Scientist: The target is the bacterial Clp protease adapter protein ClpS: MSSTDLDRSPHFTPNTTLDESPESVSKKPSLYDVIMLNDDYTPMDFVTKILQTIFHLSEFDSQQLMMTIHTEGQGHCGTYSFDVANTKILEVKEAAQKEGHPLQCKLNPAESDDE

The starting design is a 63-residue minibinder: MEEEEARRVLEKMERQFAKIYERIIRRGGRSERGRRELEELEELMRRFKELVEELLREERRRA

Predicted complex (target, then binder):
């Protein structure tokens, strides 16, 4: 019963198929997309500020992305290593919670066939 | 930013503006919150047009 490190990969749940391949074949993505999700409560200027301060987008790109998040329901904020992407998601969550907003992001494996 | 690209970007943003505007109206655009959201959206669109114009002006100076 070694549950002190819940994030250790050897103890993944059975609904994952991570042990389907040899360990020499890299099936884990090295990069992850951070996707911001739309909601009906977070102010538009807060979203734009987060995109600029946490994801370092220009004001121009931040406004375009904010509008896309609203129209499409989500938008791609950036692509980072697993640890950096998770840090960005936590920063967004903490900033939003501090002001009482439900803004969230999710993490998707990035497609490596995009060169 | 080139003038052709600016036109495309502005057209895209105006379509997105219209979609968001309609959604705010449907959620209760007559409420105080909805009215503030519409005002914020209009201000953001105005600011965006200013940013595009600034980028075009900078491109002309560099050329």
């Amino acid at each position: 019963m070694s549950s002190t490190d819940l994030d250790r990969s050897p103890h993944f749940t059975p609904n994952t198929t991570l042990d389907e391949s040899p360990e020499s074949v890299s099936k884990k993505p090295s990069l992850y997309d951070v996707i911001m999700l739309n909601d009906d409560y977070t102010p538009m200027d807060f979203v734009t500020k987060i995109l600029q301060t946490i994801f370092h987008l220009s004001e121009f790109d931040s406004q375009q992305l904010m509008m896309t998040i609203h129209t499409e329901g989500q938008g791609h904020c950036g692509t980072y290593s697993f640890d950096v992407a998770n840090t960005k998601i936590l920063e967004v969550k903490e900033a939003a919670q501090k002001e009482g907003h439900p803004l969230q992001c999710k993490l998707n494996p990035a497609e490596s066939d995009d060169e | 930013m080139e003038e052709e690209e600016a036109r495309r970007v502005l057209e895209k943003m105006e379509r997105q503006f219209a979609k968001i505007y309609e959604r705010i109206i449907r959620r209760g655009g007559r409420s105080e919150r909805g009215r503030r959201e519409l005002e914020e959206l209009e201000e953001l669109m105005r600011r965006f047009k200013e940013l595009v114009e600034e980028l075009l002006r900078e491109e002309r100076r560099r050329a």

Where do they meet?

Colleague: Two binder helices lie across a mostly helical face of ClpS. It includes the target's Met44 and a stretch from Glu59 to Thr71, with Phe60 and Met67 offering hydrophobic surface. Beside it runs a target loop from Asp40 to Pro43. Every structure and effect on binding here comes from computation, not experiment.

Scientist: What's the likely effect of the first trial, Lys12Pro in the binder?

Colleague: Likely a large loss in binding. Lys12, in the first helix, only grazes the target's Thr68, yet with proline the complex can't be modelled with confidence. Proline lacks the backbone NH that a helix needs for hydrogen bonding, so it may distort the helix. The starting design remains the incumbent, our best so far.

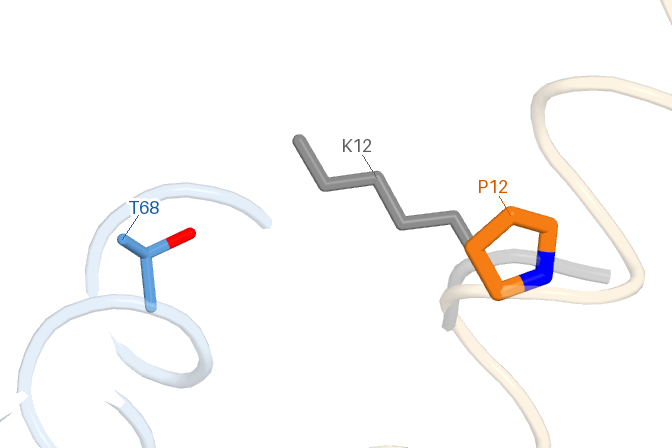
Lys12Pro near the target's Thr68, with the old side chain gray, the new one orange and target residues blue. These views use one predicted model apiece and draw its polar contacts as dashes; the text counts only contacts that most of the models share.

Scientist: Assess whether Lys12Glu damages binding.

Colleague: It does; predicted binding suffers, and the swap is dropped. The faint touch on the target's Thr68 gives way to no lasting contact, which explains little. Glutamate suits helices, so perhaps the trouble here is reversing the charge near a site with several acidic residues.

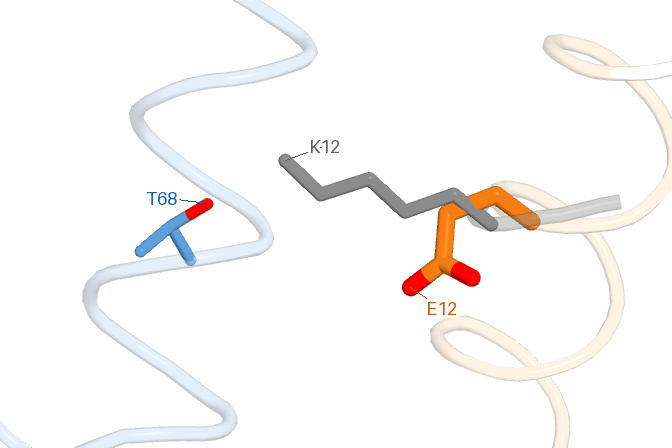
Lys12Glu beside the target's Thr68.

Scientist: Do Lys19Arg, Arg23Asn and Phe48Tyr together give ClpS a stronger partner than the incumbent?

Colleague: No, a far weaker one is predicted, with no reliable placement on the target. In the incumbent, Lys19 rests on the target's Thr71, and Arg23 hydrogen-bonds to the backbone of His70 and Thr71. Phe48, in the binder's second helix, lies against the target's Phe60, Gln63 and Gln64. Asparagine may be too short, or tyrosine's hydroxyl hard to accommodate, but the trial can't separate the swaps. None is kept.

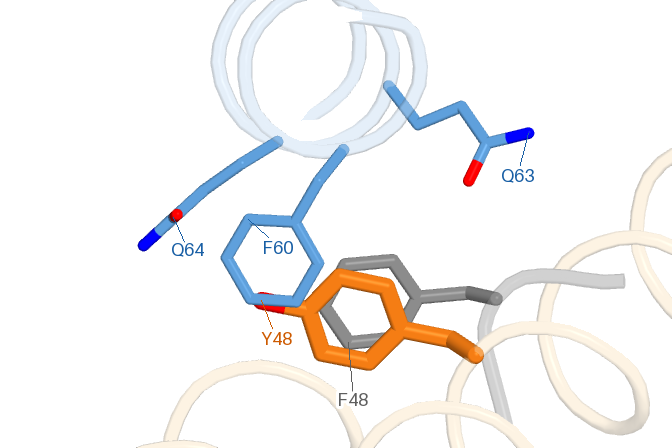
Phe48Tyr with the target's Phe60, Gln63 and Gln64.

Scientist: Rate Leu55Lys as a modification to binding.

Colleague: Beneficial, most likely, and it makes the new incumbent. Both side chains lie against the target's Phe60 from the second helix. Lysine's hydrocarbon stem can probably cover the ring while its charged tip stays in water. Elsewhere, the binder's Phe17 now packs against the target's Met67, and the binder's Arg47 against Glu59, so a small shift in fit may contribute.

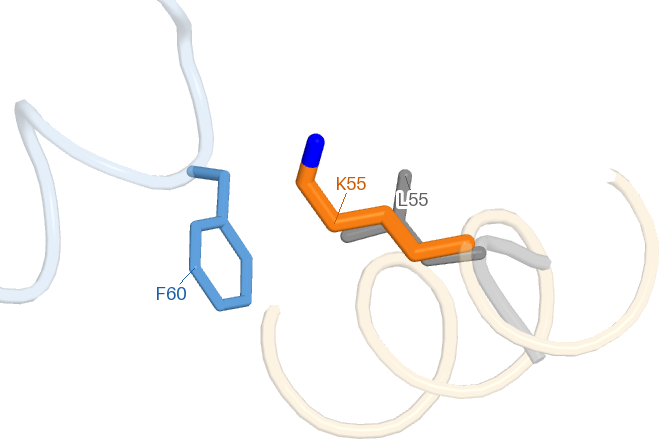
Leu55Lys next to the target's Phe60.

Scientist: What's the likely effect of Gln16Leu?

Colleague: Likely a loss in binding, so glutamine stays. From the first helix, Gln16 touches the target's Met67 and Thr71 and hydrogen-bonds to Thr68. Leucine keeps the packing but has no polar group to make that bond, which plausibly accounts for the loss.

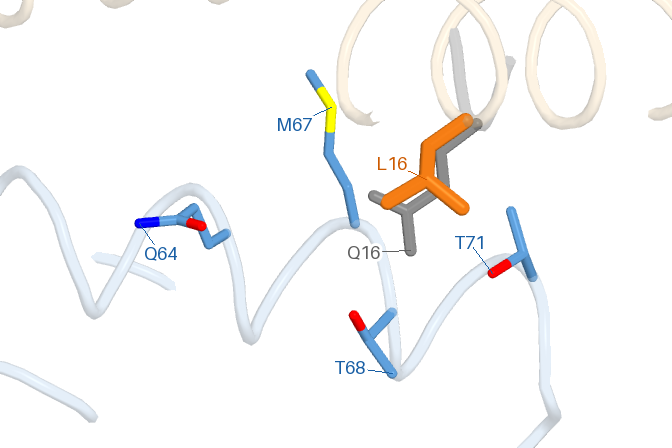
Gln16Leu among the target's Gln64, Met67, Thr68 and Thr71.

Scientist: Assess whether Arg33Tyr damages binding.

Colleague: It does; predicted binding suffers badly, and the incumbent stands. Arg33, in the second helix, hydrogen-bonds to the backbone of the target's Asp40. The tyrosine variant has no dependable docked structure. I'd infer that a stiff, uncharged ring is a poor substitute for a flexible, positive side chain at this acidic loop.

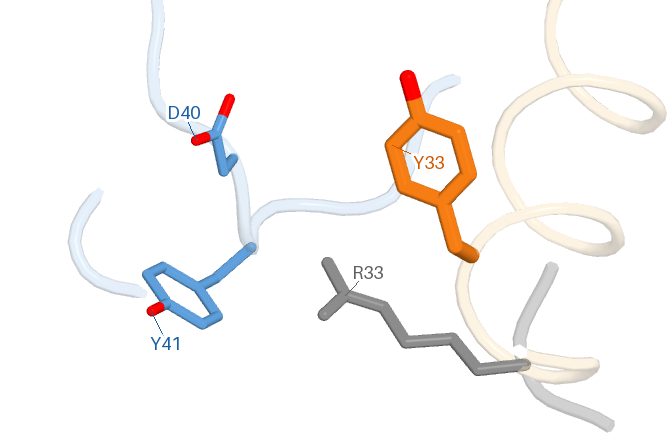
Arg33Tyr laid onto the earlier design's pose, with the target's Asp40 and Tyr41.

Scientist: Do Phe17Met, Phe48Lys and Leu51Ile give ClpS a stronger partner?

Colleague: No, a much weaker one is expected, and all are discarded. The incumbent's Phe17 touches the target's Met67, its Phe48 covers Phe60, Gln63 and Gln64, and its Leu51 meets Glu59 and Phe60. The variant can't be placed with confidence. Putting a charge where Phe48's ring sat could be costly, but no single swap can be blamed.

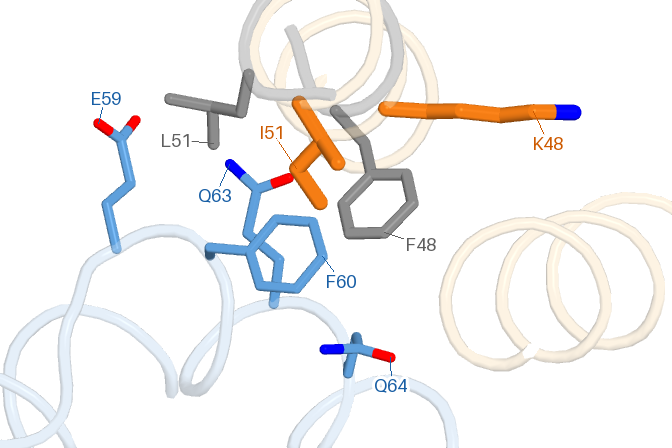
Phe48Lys and Leu51Ile laid onto the earlier design's pose, with the target's Glu59, Phe60, Gln63 and Gln64.

Scientist: Rate Arg33Phe.

Colleague: Harmful, most likely, though less so than tyrosine. Arginine's hydrogen bond to the backbone of the target's Asp40 disappears, and phenylalanine only brushes that residue. Both rings fall short, which suggests that arginine's reach and charge matter here. Arg33 stays.

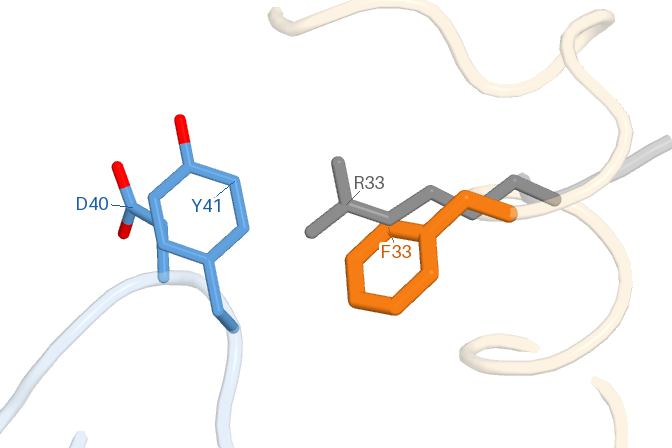
Arg33Phe near the target's Asp40 and Tyr41.

Scientist: What's the likely effect of Val9Tyr, Lys12Ser and Arg23Asn together?

Colleague: Likely a large loss in binding, and none carries forward. In the incumbent, Val9 sits against the target's Phe60, Lys12 skims Thr68, and Arg23 hydrogen-bonds to the backbone of His70. No trustworthy arrangement emerges for the variant. Arg23Asn has now appeared in two poor combinations, but never alone, and tyrosine's bulk or the loss of Lys12 could also be responsible.

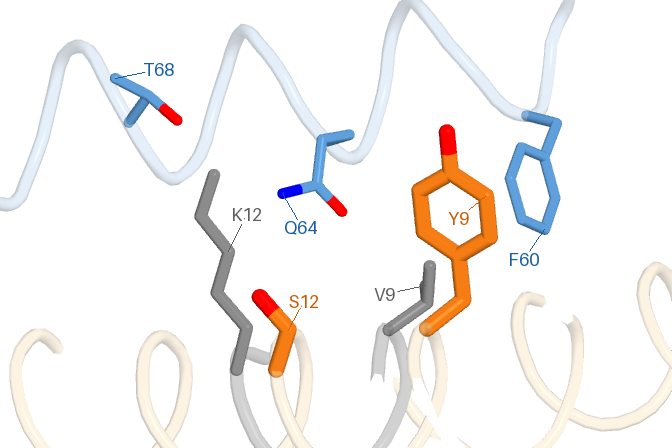
Val9Tyr and Lys12Ser with the target's Phe60, Gln64 and Thr68.

Scientist: Assess whether Arg27His damages binding.

Colleague: It does; modelled binding suffers greatly, so the swap is rejected. Arg27, late in the first helix, lies against the target's Asp40 and forms a salt bridge with it. Histidine holds no steady contact with ClpS. Being shorter and mostly uncharged at neutral pH, it probably can't sustain the pairing.

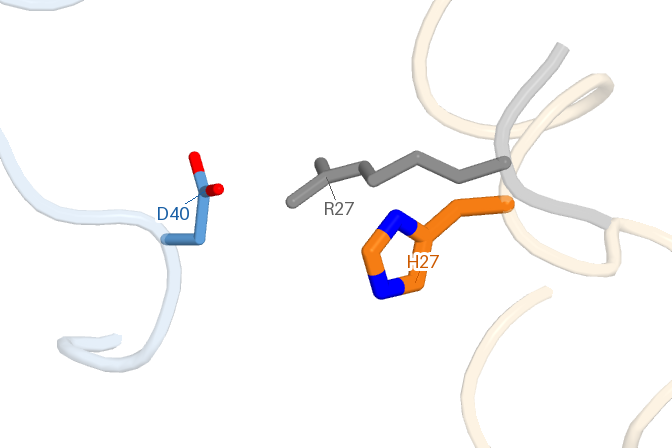
Arg27His beside the target's Asp40.

Scientist: Does Leu51Met give ClpS a stronger partner than the incumbent?

Colleague: Yes, a stronger one is predicted, and it takes over. Leu51, in the second helix, touches the target's Glu59 and Phe60. Methionine keeps both and also reaches Gln63, presumably through its longer, more flexible chain. The gain comes even though the binder's Phe17 stops packing against the target's Met67, as does the binder's Arg47 against Glu59.

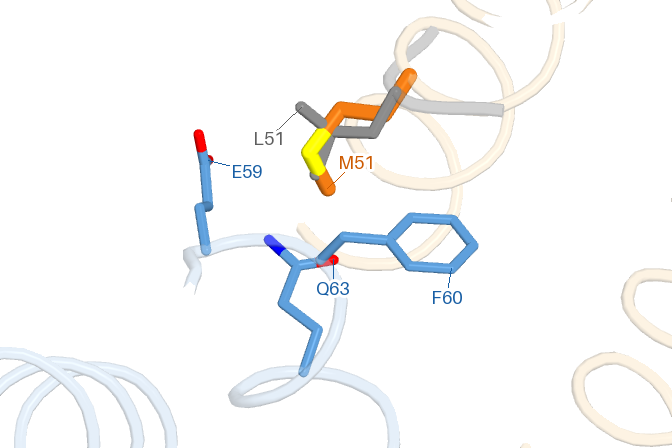
Leu51Met with the target's Glu59, Phe60 and Gln63.

Scientist: Rate Glu37Lys.

Colleague: Beneficial, most likely, and it joins the incumbent. Glu37, in the second helix, is only in glancing contact with the target's Asp40 and Met44. Lysine donates a hydrogen bond to the backbone of Asp40, and replacing a negative charge with a positive one probably suits that acidic loop. Meanwhile the binder's Arg27 loses its packing against the target's Asp40, and the binder's Glu40 its packing against Asp45.

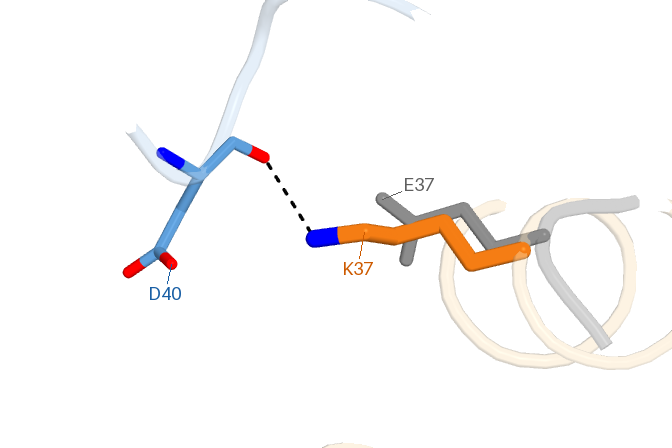
Glu37Lys next to the target's Asp40.

Scientist: What's the likely effect of Phe17Ala, Gly28Phe and Met51Leu together?

Colleague: Likely a gain in binding, and all three carry forward. Binder position 17 barely reaches the target's Met67 either way. Gly28, in the first helix, has no lasting contact, whereas Phe28 lies against the target's Asp40 and Tyr41. Returning to Leu51 gives up the target's Gln63 but keeps Glu59 and Phe60.

Other contacts shift too. The binder's Arg27 gains a hydrogen bond to the target's Tyr41, Lys37 moves its backbone partner from Asp40 to Thr42, and Phe48 gains a backbone hydrogen bond with Gln63. The binder's Glu40 no longer sits close to the like-charged target Asp45, and its Val52 leaves Phe60. The new ring is an appealing explanation, but this trial doesn't isolate it.

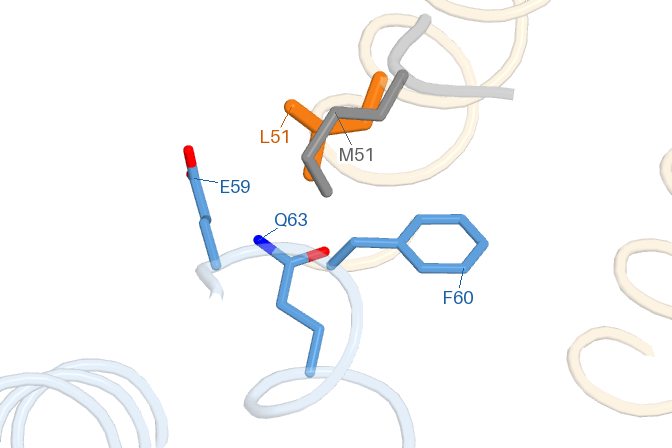
Met51Leu with the target's Glu59, Phe60 and Gln63.

Scientist: Assess whether Leu51Ile damages binding.

Colleague: It doesn't; predicted binding is about the same, and the incumbent keeps leucine. Isoleucine touches the target's Glu59 and Phe60 just as leucine does. The binder's Val9 picks up Phe60, its Lys37 switches back from Thr42 to Asp40, and its Phe48 loses the backbone bond with Gln63. This tolerance hints that Leu51Ile wasn't the main problem in its earlier combination, though the background differed.

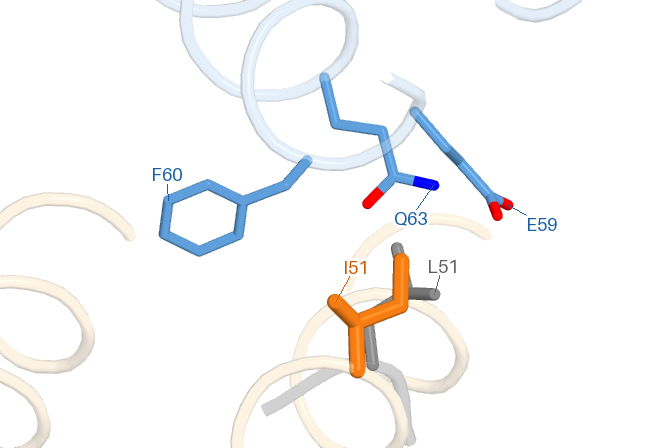
Leu51Ile with the target's Glu59, Phe60 and Gln63.

Scientist: Does Glu40Leu in the binder give ClpS a stronger partner?

Colleague: No, a weaker one is expected, so it's dropped. From the second helix, Glu40 lies against the target's Pro43 and Met44 and hydrogen-bonds to the backbone of Met44. Leucine touches Met44 and Asp45 but can't make that bond, which may be the cost. The binder's Arg27 also loses its bond to the target's Tyr41, Lys37 trades Thr42 for Asp40, and Leu44 leaves Gln63 for the target's Met44.

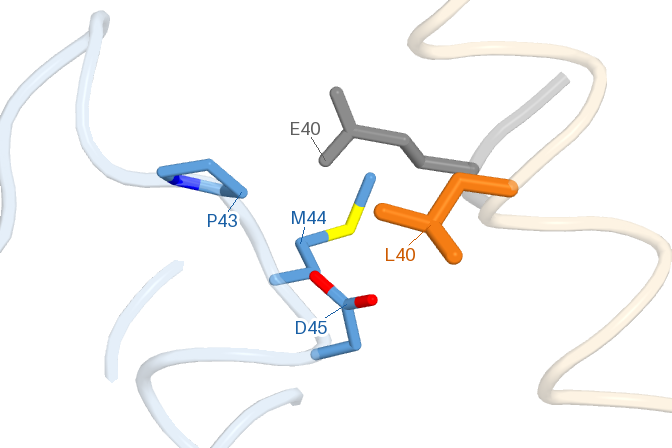
Glu40Leu with the target's Pro43, Met44 and Asp45.

Scientist: Rate Lys19Glu, Arg27Lys and Glu58Ala together.

Colleague: Neutral, most likely, and the incumbent holds. Glu19 rests on the target's Thr71, which Lys19 only grazes by now. Binder position 58 has no steady contact either way. Lys27 loses the hydrogen bond to the target's Tyr41 but keeps the packing and salt bridge with Asp40, while the binder's Lys37 shifts from Thr42 to Asp40. Set against histidine, this suggests that position 27 needs length and positive charge, although the swaps could mask one another.

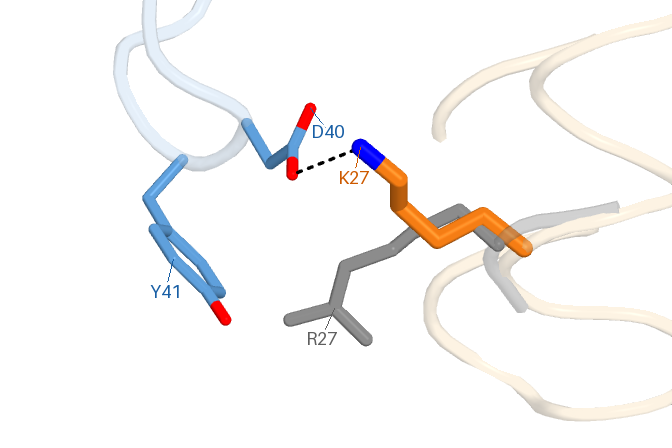
Arg27Lys with the target's Asp40 and Tyr41.

Scientist: Which design comes out best overall?

Colleague: The one carrying Phe17Ala, Gly28Phe, Glu37Lys and Leu55Lys, with position 51 back at leucine. It is predicted to bind far better than the start, and its interface is modelled with confidence.

Its sequence is: MEEEEARRVLEKMERQAAKIYERIIRRFGRSERGRRKLEELEELMRRFKELVEEKLREERRRA

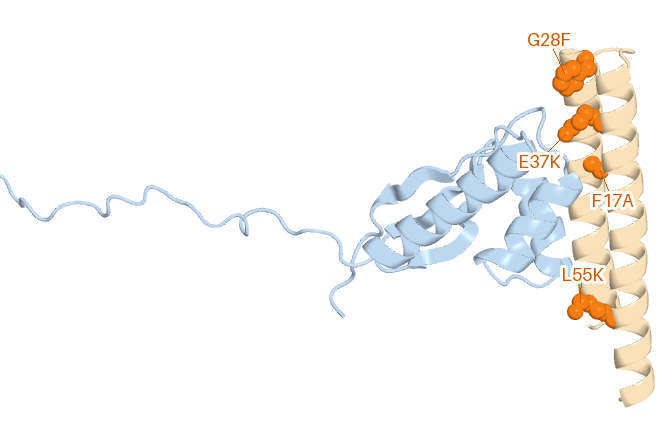
The whole final complex, with the target pale blue, the binder pale orange and side chains that differ from the start as orange spheres.

Scientist: So what does ClpS want from a binder?

Colleague: The predictions favor a hydrophobic center with well-placed polar groups around it. The binder's Met13, Ile20, Leu41 and Leu44 cover the target's Met67, though they go unvaried here. Phe48 and Leu51 meet the target's Phe60, with Lys55 preferred to leucine alongside. Position 51 accepts leucine or isoleucine, and methionine helps in an earlier background.

Facing the target's Asp40 loop, the predictions favor long, positive side chains at binder positions 27, 33 and 37. Phe28 adds a ring against the target's Tyr41, though its own contribution is unproven. The binder's Gln16 and Glu40 appear to need their polar ends, for the target's Thr68 and the backbone of Met44. Its Arg23 bonds to the backbone of the target's His70, and its Arg47 pairs with Glu59.

They argue against proline or glutamate at binder position 12, histidine at 27, aromatic rings at 33, and leucine at 16 or 40. Replacing Arg23 or Phe48 also looks risky, although that evidence comes only from combined swaps.